Substitutions in a minibinder against an HxlR family transcriptional regulator

The target is an HxlR family transcriptional regulator from Bacteroidota, or possibly one domain of it.

Target sequence: MKKIVNEDTDCPIKRTLDIIGGKWKLRLISQIGKETRRYGELKKLIPEISEKMLIQELKSLVAFGIVKKKSFKEIPPRVEYTLSEKGFEVLPIIEIMKEFGKAN

Starting binder sequence: MLERIEAFRERYKEVFPQLDEEELALYAAMSDEEYKAAGYAYIAMLKEDGFSPELIEIAEGFLDGDDKAGYIEFLRELSKQ

A model of the two together, with the target as the first chain:
């Protein structure tokens, strides 16, 4: 079989963007930070995001293991979001991106 | 009614707390005073978090009407996978 090398499958930048790319994911990761957040708190912290988009982005970040979703068996029950260890590794990347954004 | 609850479940299932039958049994075992207090606390949280006013009205309807069985079934339907 003739080999066609697809450089995108080995591209670390592409892998990063597949996980944390898009308009909202990095802002969500930043707003969670070291905190524990409920859905409503994140919605207030990023008022521009639509409800649909926020739900979709949180689902994606949980599926990729960047954000941890924890359900508490309490009365009343609640759900909270925190960063995973992998998610914490993204915070320095965000700081570099912020510095670029300030200059431009 | 059931169709509306199912729509809200699909809309919010990624951000709702999931209640299992053990937790629903705890609500069922509560006194009338306890279940209403727990229910209104849950509604207060839903309001603070900006969930749909229509969903909140449905939940309030069960509590205001003293319909414990209806409220528990509402929670069960909302929590279904």
């Amino acid at each position: 079989m003739k080999k066609i090398v697809n450089e995108d499958t080995d591209c670390p930048i592409k892998r990063t963007l597949d996980i944390i790319g898009g308009k909202w994911k990095l802002r969500l990761i930043s707003q969670i930070g070291k905190e524990t957040r409920r859905y409503g708190e994140l919605k207030k912290l990023i008022p521009e995001i639509s409800e649909k988009m926020l739900i979709q982005e949180l689902k994606s970040l949980v599926a990729f293991g960047i954000v941890k979703k924890k359900s508490f068996k309490e009365i009343p029950p609640r759900v909270e979001y925190t960063l995973s260890e992998k998610g914490f590794e993204v915070l320095p990347i965000i700081e570099i991106m912020k510095e670029f954004g300030k200059a431009n | 009614m059931l169709e509306r609850i199912e729509a809200f479940r699909e809309r919010y299932k990624e951000v709702f707390p999931q209640l299992d039958e053990e937790e629903l049994a705890l609500y069922a075992a509560m006194s009338d005073e306890e279940y209403k207090a727990a229910g209104y606390a849950y509604i207060a949280m839903l309001k603070e978090d900006g969930f749909s006013p229509e969903l909140i009205e449905i939940a309030e309807g069960f509590l205001d009407g003293d319909d414990k069985a209806g409220y528990i079934e509402f929670l069960r339907e909302l929590s279904k996978q």

Nothing here has been assayed, and all structures and effects on binding are a model's predictions.

1. The short version for K13N: likely no change in binding. The binder's Lys13 sits in a loop and only grazes the target's Lys69, and Asn13 makes no lasting contact. Nearby, binder Glu14 gains a salt bridge to that lysine while binder Val15 loses its packing against target Ile55. The starting sequence remains the template, the best design so far, on which each mutant is built.

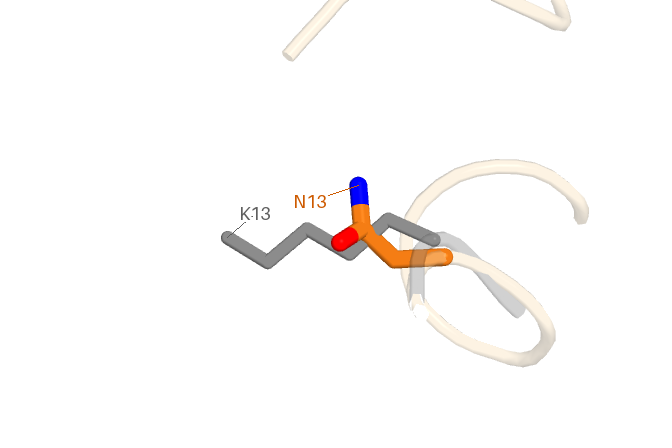
K13N, with the old side chain in gray and the new in orange; target residues, blue in the close-ups, are too distant to be drawn here. Only one of the repeated predictions is pictured each time, with dashes for its possible hydrogen bonds; a bond that most other predictions lack is treated as absent in the text.

2. Were the binder to take on E23M, the predicted result would be an improvement in binding. Glu23, in its second helix, lies against target Lys73 without forming a salt bridge. Methionine keeps that contact and reaches target Glu74, and binder Leu26 settles against target Ile75. A flexible, nonpolar side chain may suit the hydrocarbon stems of these charged residues better. E23M enters the template.

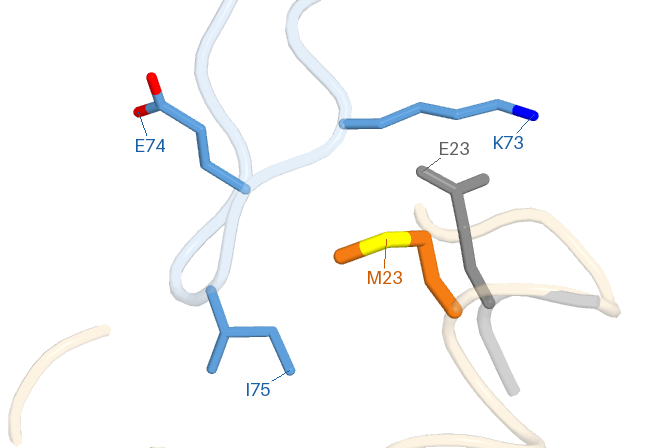
E23M beside target Lys73, Glu74 and Ile75.

3. The R11Q mutant looks, in the model, like a worse binder than the template. Arg11, in the binder's first helix, forms a salt bridge with Glu51 on a target helix. Glutamine still hydrogen bonds to that glutamate but carries no charge, which suggests that the charge pairing matters. Arg11 stays.

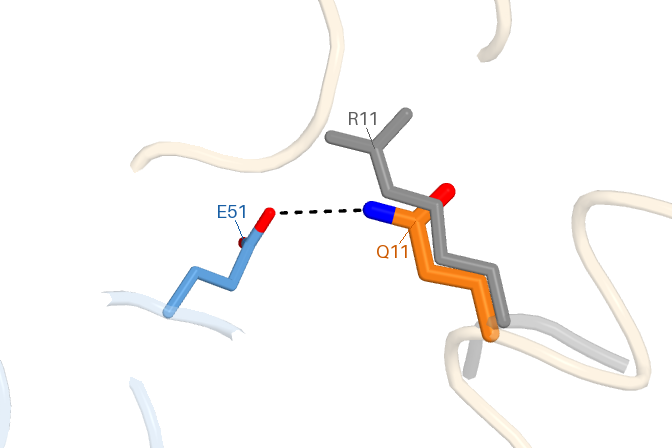
R11Q with target Glu51.

4. The binder receives Y42W, and the computed outcome for binding is no real change. Tyr42, in its third helix, rests against Pro76 and Pro77 of a target loop, and tryptophan does the same, although binder Pro17 loses touch with target Arg78. Aromatic faces generally sit well on proline rings, and the larger one appears to add nothing. The template keeps tyrosine.

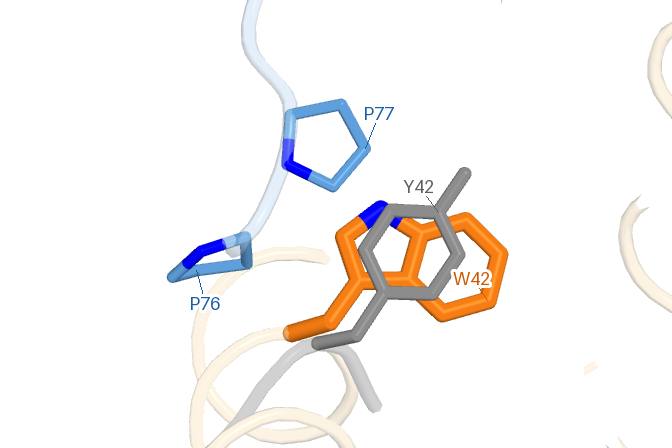
Y42W with target Pro76 and Pro77.

5. In short, Y27R likely means much worse binding. Tyr27, in the binder's second helix, lies against target Ile75. The model cannot place the mutant on the target with confidence, so there are no new contacts to read. One plausible cause is that a charged group makes a poor partner for the nonpolar isoleucine. The substitution is dropped.

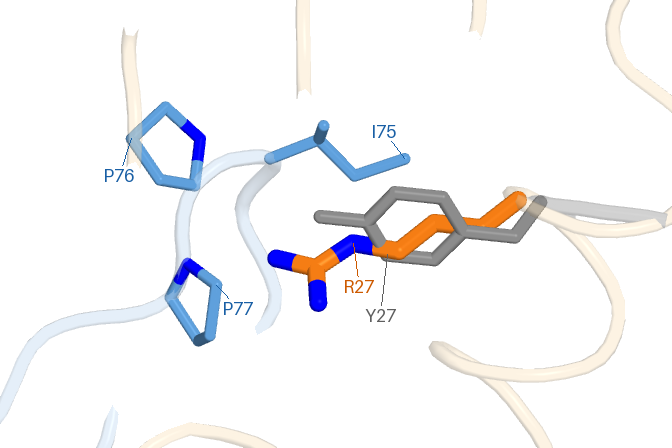
Y27R laid onto the template's pose, with target Ile75, Pro76 and Pro77.

6. Were the binder to carry L19Y, the expected result would be a large improvement in binding. Leu19, in the loop before its second helix, touches target Pro77, whereas tyrosine spans target Ile75 as well. Binder Met23 shifts from target Glu74 to Pro77, and binder Leu26 parts from target Ile75. The broad ring probably covers this nonpolar stretch of loop more fully. L19Y joins E23M in the template.

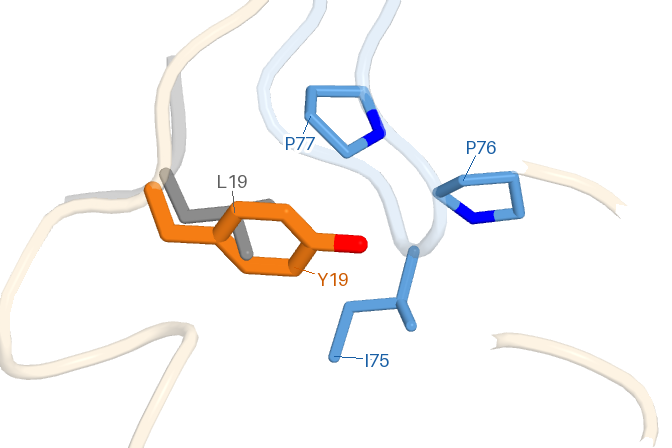
L19Y beside target Ile75, Pro76 and Pro77.

7. The R11N mutant looks like a weaker predicted binder than the template. The salt bridge from binder Arg11 to target Glu51 disappears, and the short asparagine merely brushes target Ile55. As with glutamine, a neutral amide seems unable to stand in for the long, positive side chain. The template is unchanged.

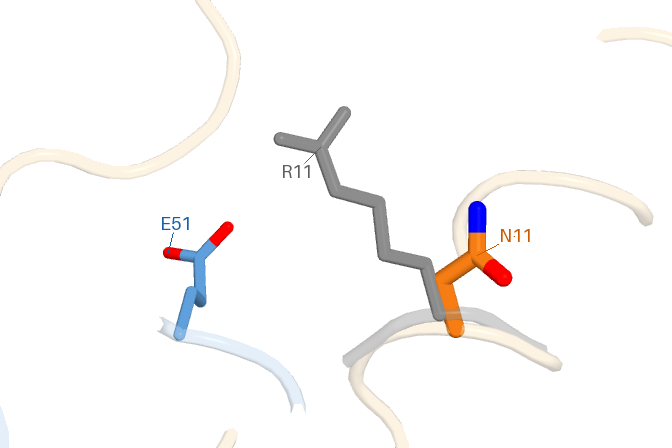
R11N with target Glu51.

8. A double substitution is made, F16L/Y27L, and the modelled outcome is better binding. Binder loop position 16 only skims target Val79 with either side chain. In the binder's second helix, Leu27 keeps the contact that tyrosine made with target Ile75, and Leu26 returns to that same residue. Leucines may fit around the isoleucine more snugly, but neither substitution is tested alone, so the gain belongs to the pair. Both are carried forward.

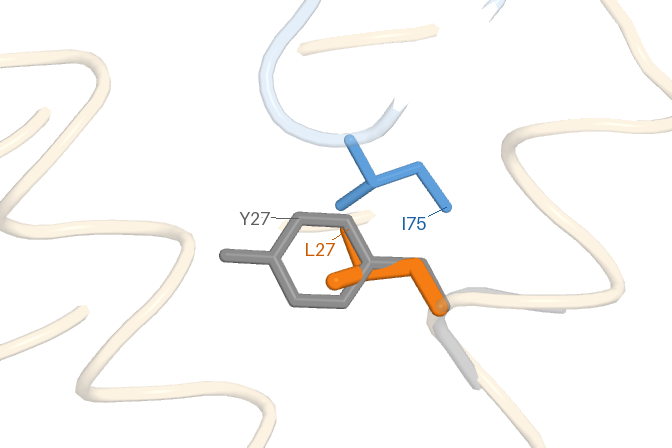
Y27L with target Ile75.

9. The short version for R11K/D49H: likely far worse binding. In the template, binder Arg11 pairs with target Glu51, while Asp49, in the binder's third helix, pairs with target Arg38 and lies against Gly40. The mutant yields no reliable bound structure. Lysine retains a positive charge whereas histidine gives up a negative one, which casts suspicion on D49H, but the effects cannot be separated. Neither is kept.

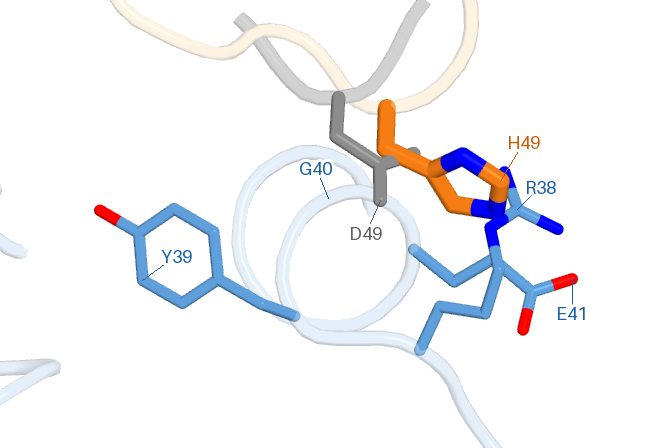
D49H laid onto the template's pose, with target Arg38, Tyr39, Gly40 and Glu41.

10. Were the binder to take on G50D, predicted binding would stay about the same. Gly50, in the loop after its third helix, makes a backbone hydrogen bond with target Lys43. Aspartate preserves the bond and adds a salt bridge to the same lysine. The new pairing brings no evident benefit, perhaps because both charges are about as well off in water. Gly50 remains.

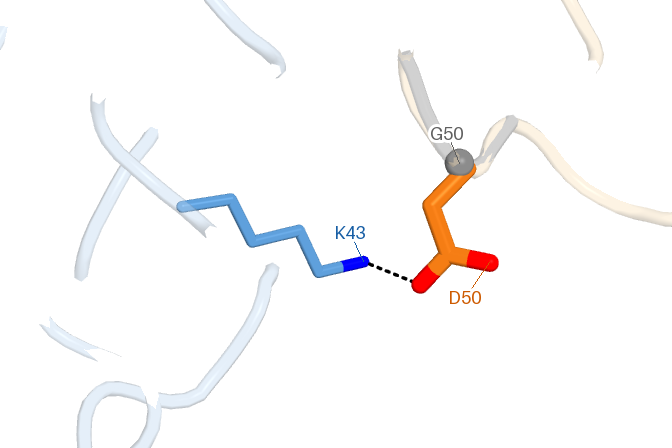
G50D with target Lys43.

11. The P17L/Y42N mutant looks, by prediction, like a far worse binder than the template. In the binder's loop, Leu17 meets target Pro77, Arg78 and Val79, as proline did. Binder Asn42 holds target Pro76 but no longer reaches Pro77, and binder Tyr19 comes off target Ile75. Loss of the aromatic cover on the prolines, loss of the stiffness that Pro17 lends its loop, or both could be responsible. The pair is set aside.

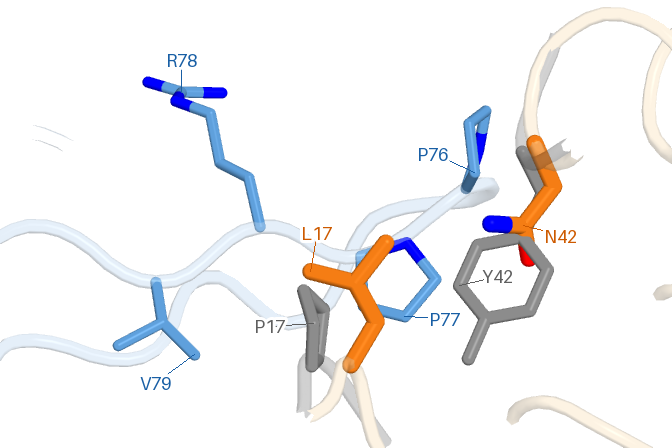
P17L/Y42N with target Pro76, Pro77, Arg78 and Val79.

12. The binder is given A38M, and the expected outcome for binding is little or no change. Ala38, in its third helix, is only just within reach of target Ile75 and Pro76. Methionine makes firmer contact with the isoleucine, but the binder already surrounds that residue, so further packing may have little to offer. The template retains alanine.

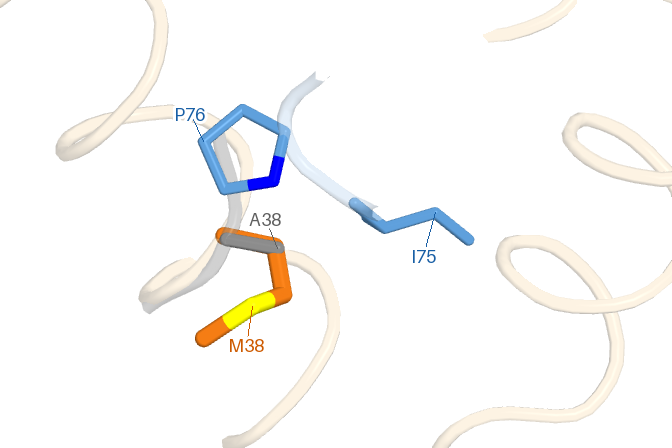
A38M beside target Ile75 and Pro76.

13. In brief, G50A likely leaves binding where it is. The backbone hydrogen bond between binder Gly50 and target Lys43 is lost, and alanine keeps only a glancing contact. Taken with G50D, this suggests that the link to that lysine counts for little, since neither adding to it nor weakening it moves the prediction. The template stands.

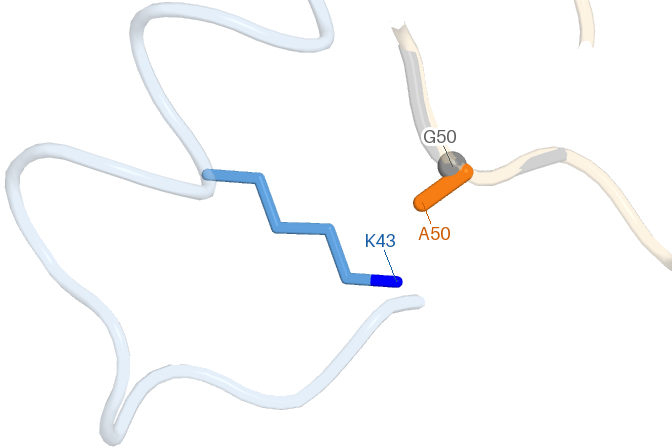
G50A with target Lys43.

14. Were the binder to carry V15E, the computed result would be a large loss of binding. Its loop residue Val15 nestles against target Tyr39 and Ile55. Glutamate keeps those contacts and adds a hydrogen bond to target Tyr81, while binder Glu14 trades its packing on target Ile55 and Lys59 for a salt bridge to Lys69. The new polar bonds probably fail to repay the cost of placing a charge in a largely nonpolar spot and disturbing its neighbor. Val15 stays.

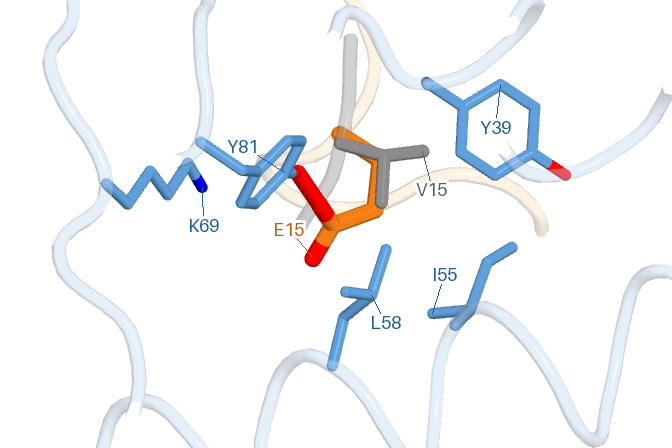
V15E among target Tyr39, Ile55, Leu58, Lys69 and Tyr81.

15. The K13G/Y42W mutant looks like a poorer binder than the template in the model. Binder Trp42 still covers target Pro76 and Pro77, and binder Gly13 loses a faint contact with target Lys69. Binder Glu14 turns from target Ile55 and Lys59 to pack and pair with Lys69, and binder Tyr12 loses its hydrogen bond to target Glu51. Since Y42W alone is neutral on an earlier template, a loop loosened by glycine is the likelier cause. Neither substitution is retained.

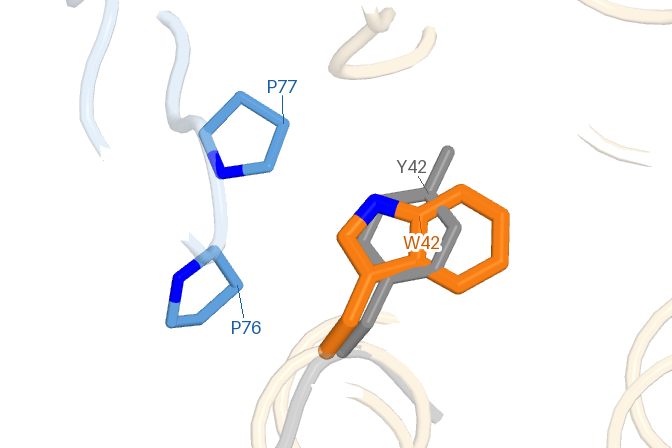
Y42W beside target Pro76 and Pro77.

16. The substitutions A38V/D49Y are made together, and the predicted outcome is a decline in binding. Binder Val38 sits more firmly than alanine against target Ile75 and Pro76. Binder Tyr49 lies along target Arg38, Tyr39 and Gly40 but cannot form aspartate's salt bridge. Binder Tyr19, Ala41 and Met45 also lose their hold on target Ile75, Pro76 and Arg78, respectively. The missing charge or the added bulk at either site could explain the result, and the pair is dropped.

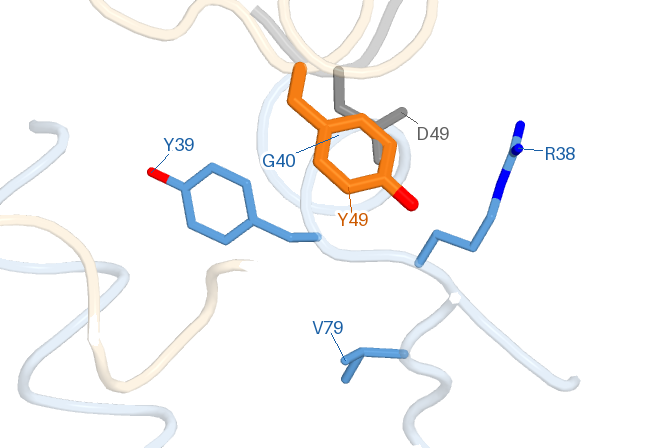
D49Y with target Arg38, Tyr39, Gly40 and Val79.

17. The short version for Y42F: likely no change in binding. Phenylalanine meets target Pro76 and Pro77 as tyrosine does, though binder Tyr19 slips off target Ile75. Together with the result for tryptophan alone, this implies that an aromatic ring does the work at binder position 42 and the hydroxyl is dispensable. The template keeps Tyr42.

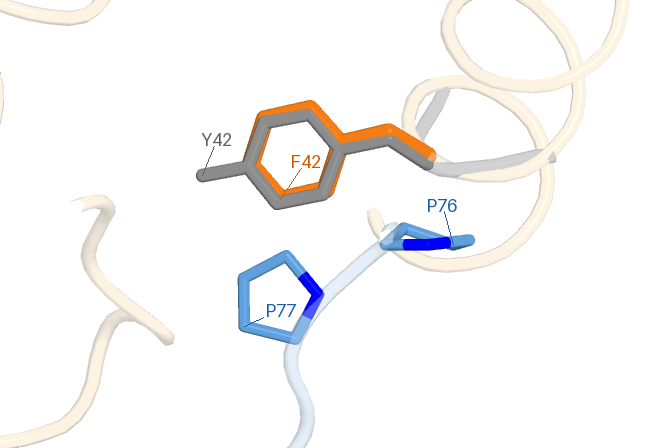
Y42F with target Pro76 and Pro77.

18. Were the binder to take on R11N/M45W, the modelled result would be a loss of binding. Binder Asn11 forfeits the salt bridge and only brushes target Glu51 and Ile55. In the binder's third helix, Met45 leans on target Arg78, whereas tryptophan leans on target Arg38. R11N is unfavorable by itself and could account for the decline, leaving the effect of M45W uncertain. Neither is carried forward.

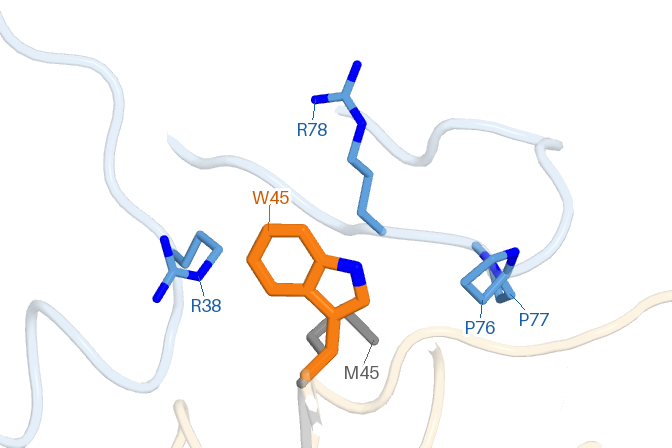
M45W with target Arg38, Pro76, Pro77 and Arg78.

19. The E48D mutant looks, as computed, like neither a better nor a worse binder than the template. Glu48, in the binder's third helix, has a backbone hydrogen bond and a salt bridge with target Lys44. The shorter aspartate keeps both and also pairs with target Arg38. The contacts do not explain why this brings no gain. Glu48 stays.

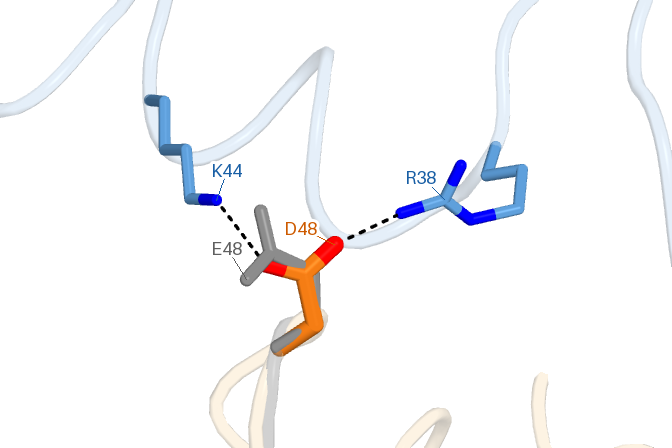
E48D with target Arg38 and Lys44.

The best design of the series is mutant 8, which carries F16L/L19Y/E23M/Y27L. It is predicted to bind far better than the starting sequence, and its interface is modelled with confidence.

Final binder sequence: MLERIEAFRERYKEVLPQYDEEMLALLAAMSDEEYKAAGYAYIAMLKEDGFSPELIEIAEGFLDGDDKAGYIEFLRELSKQ

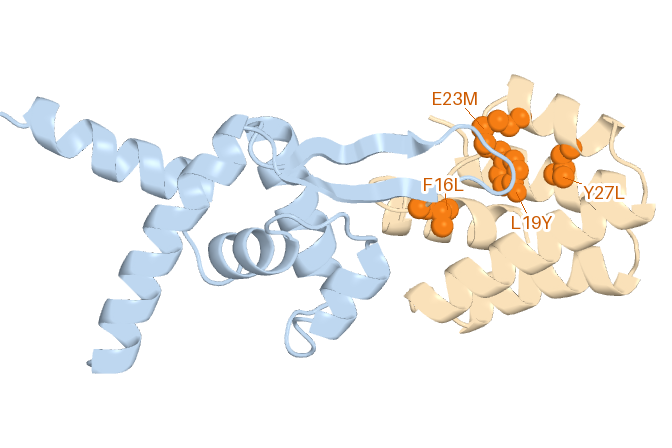
The whole final complex, with the target in pale blue, the binder in pale orange and the side chains that differ from the start as orange spheres.

The predictions favor, above all, nonpolar cover for the target's loop at Ile75, Pro76 and Pro77. On the binder, that means tyrosine at 19, methionine at 23 and a hydrophobic residue at 27, where leucine is favored in combination with Leu16. Binder Pro17, Leu26, Met30 and Ala41 complete the cover, along with an aromatic ring at 42, where tyrosine, phenylalanine and tryptophan serve about equally.

Away from that loop, the predictions favor binder Arg11 opposite target Glu51 and a compact nonpolar residue, binder Val15, against target Tyr39 and Ile55. Binder Asp49 opposite target Arg38 also looks worth keeping, though the evidence comes only from double mutants.

The substitutions to avoid in the binder are arginine at 27, glutamate at 15 and neutral amides at 11. Glycine at 13 is suspect, and replacing Pro17 and the ring at 42 together is predicted to be very costly. Extra salt bridges from 48 or 50 and extra bulk at 38 add contacts without improving predicted binding.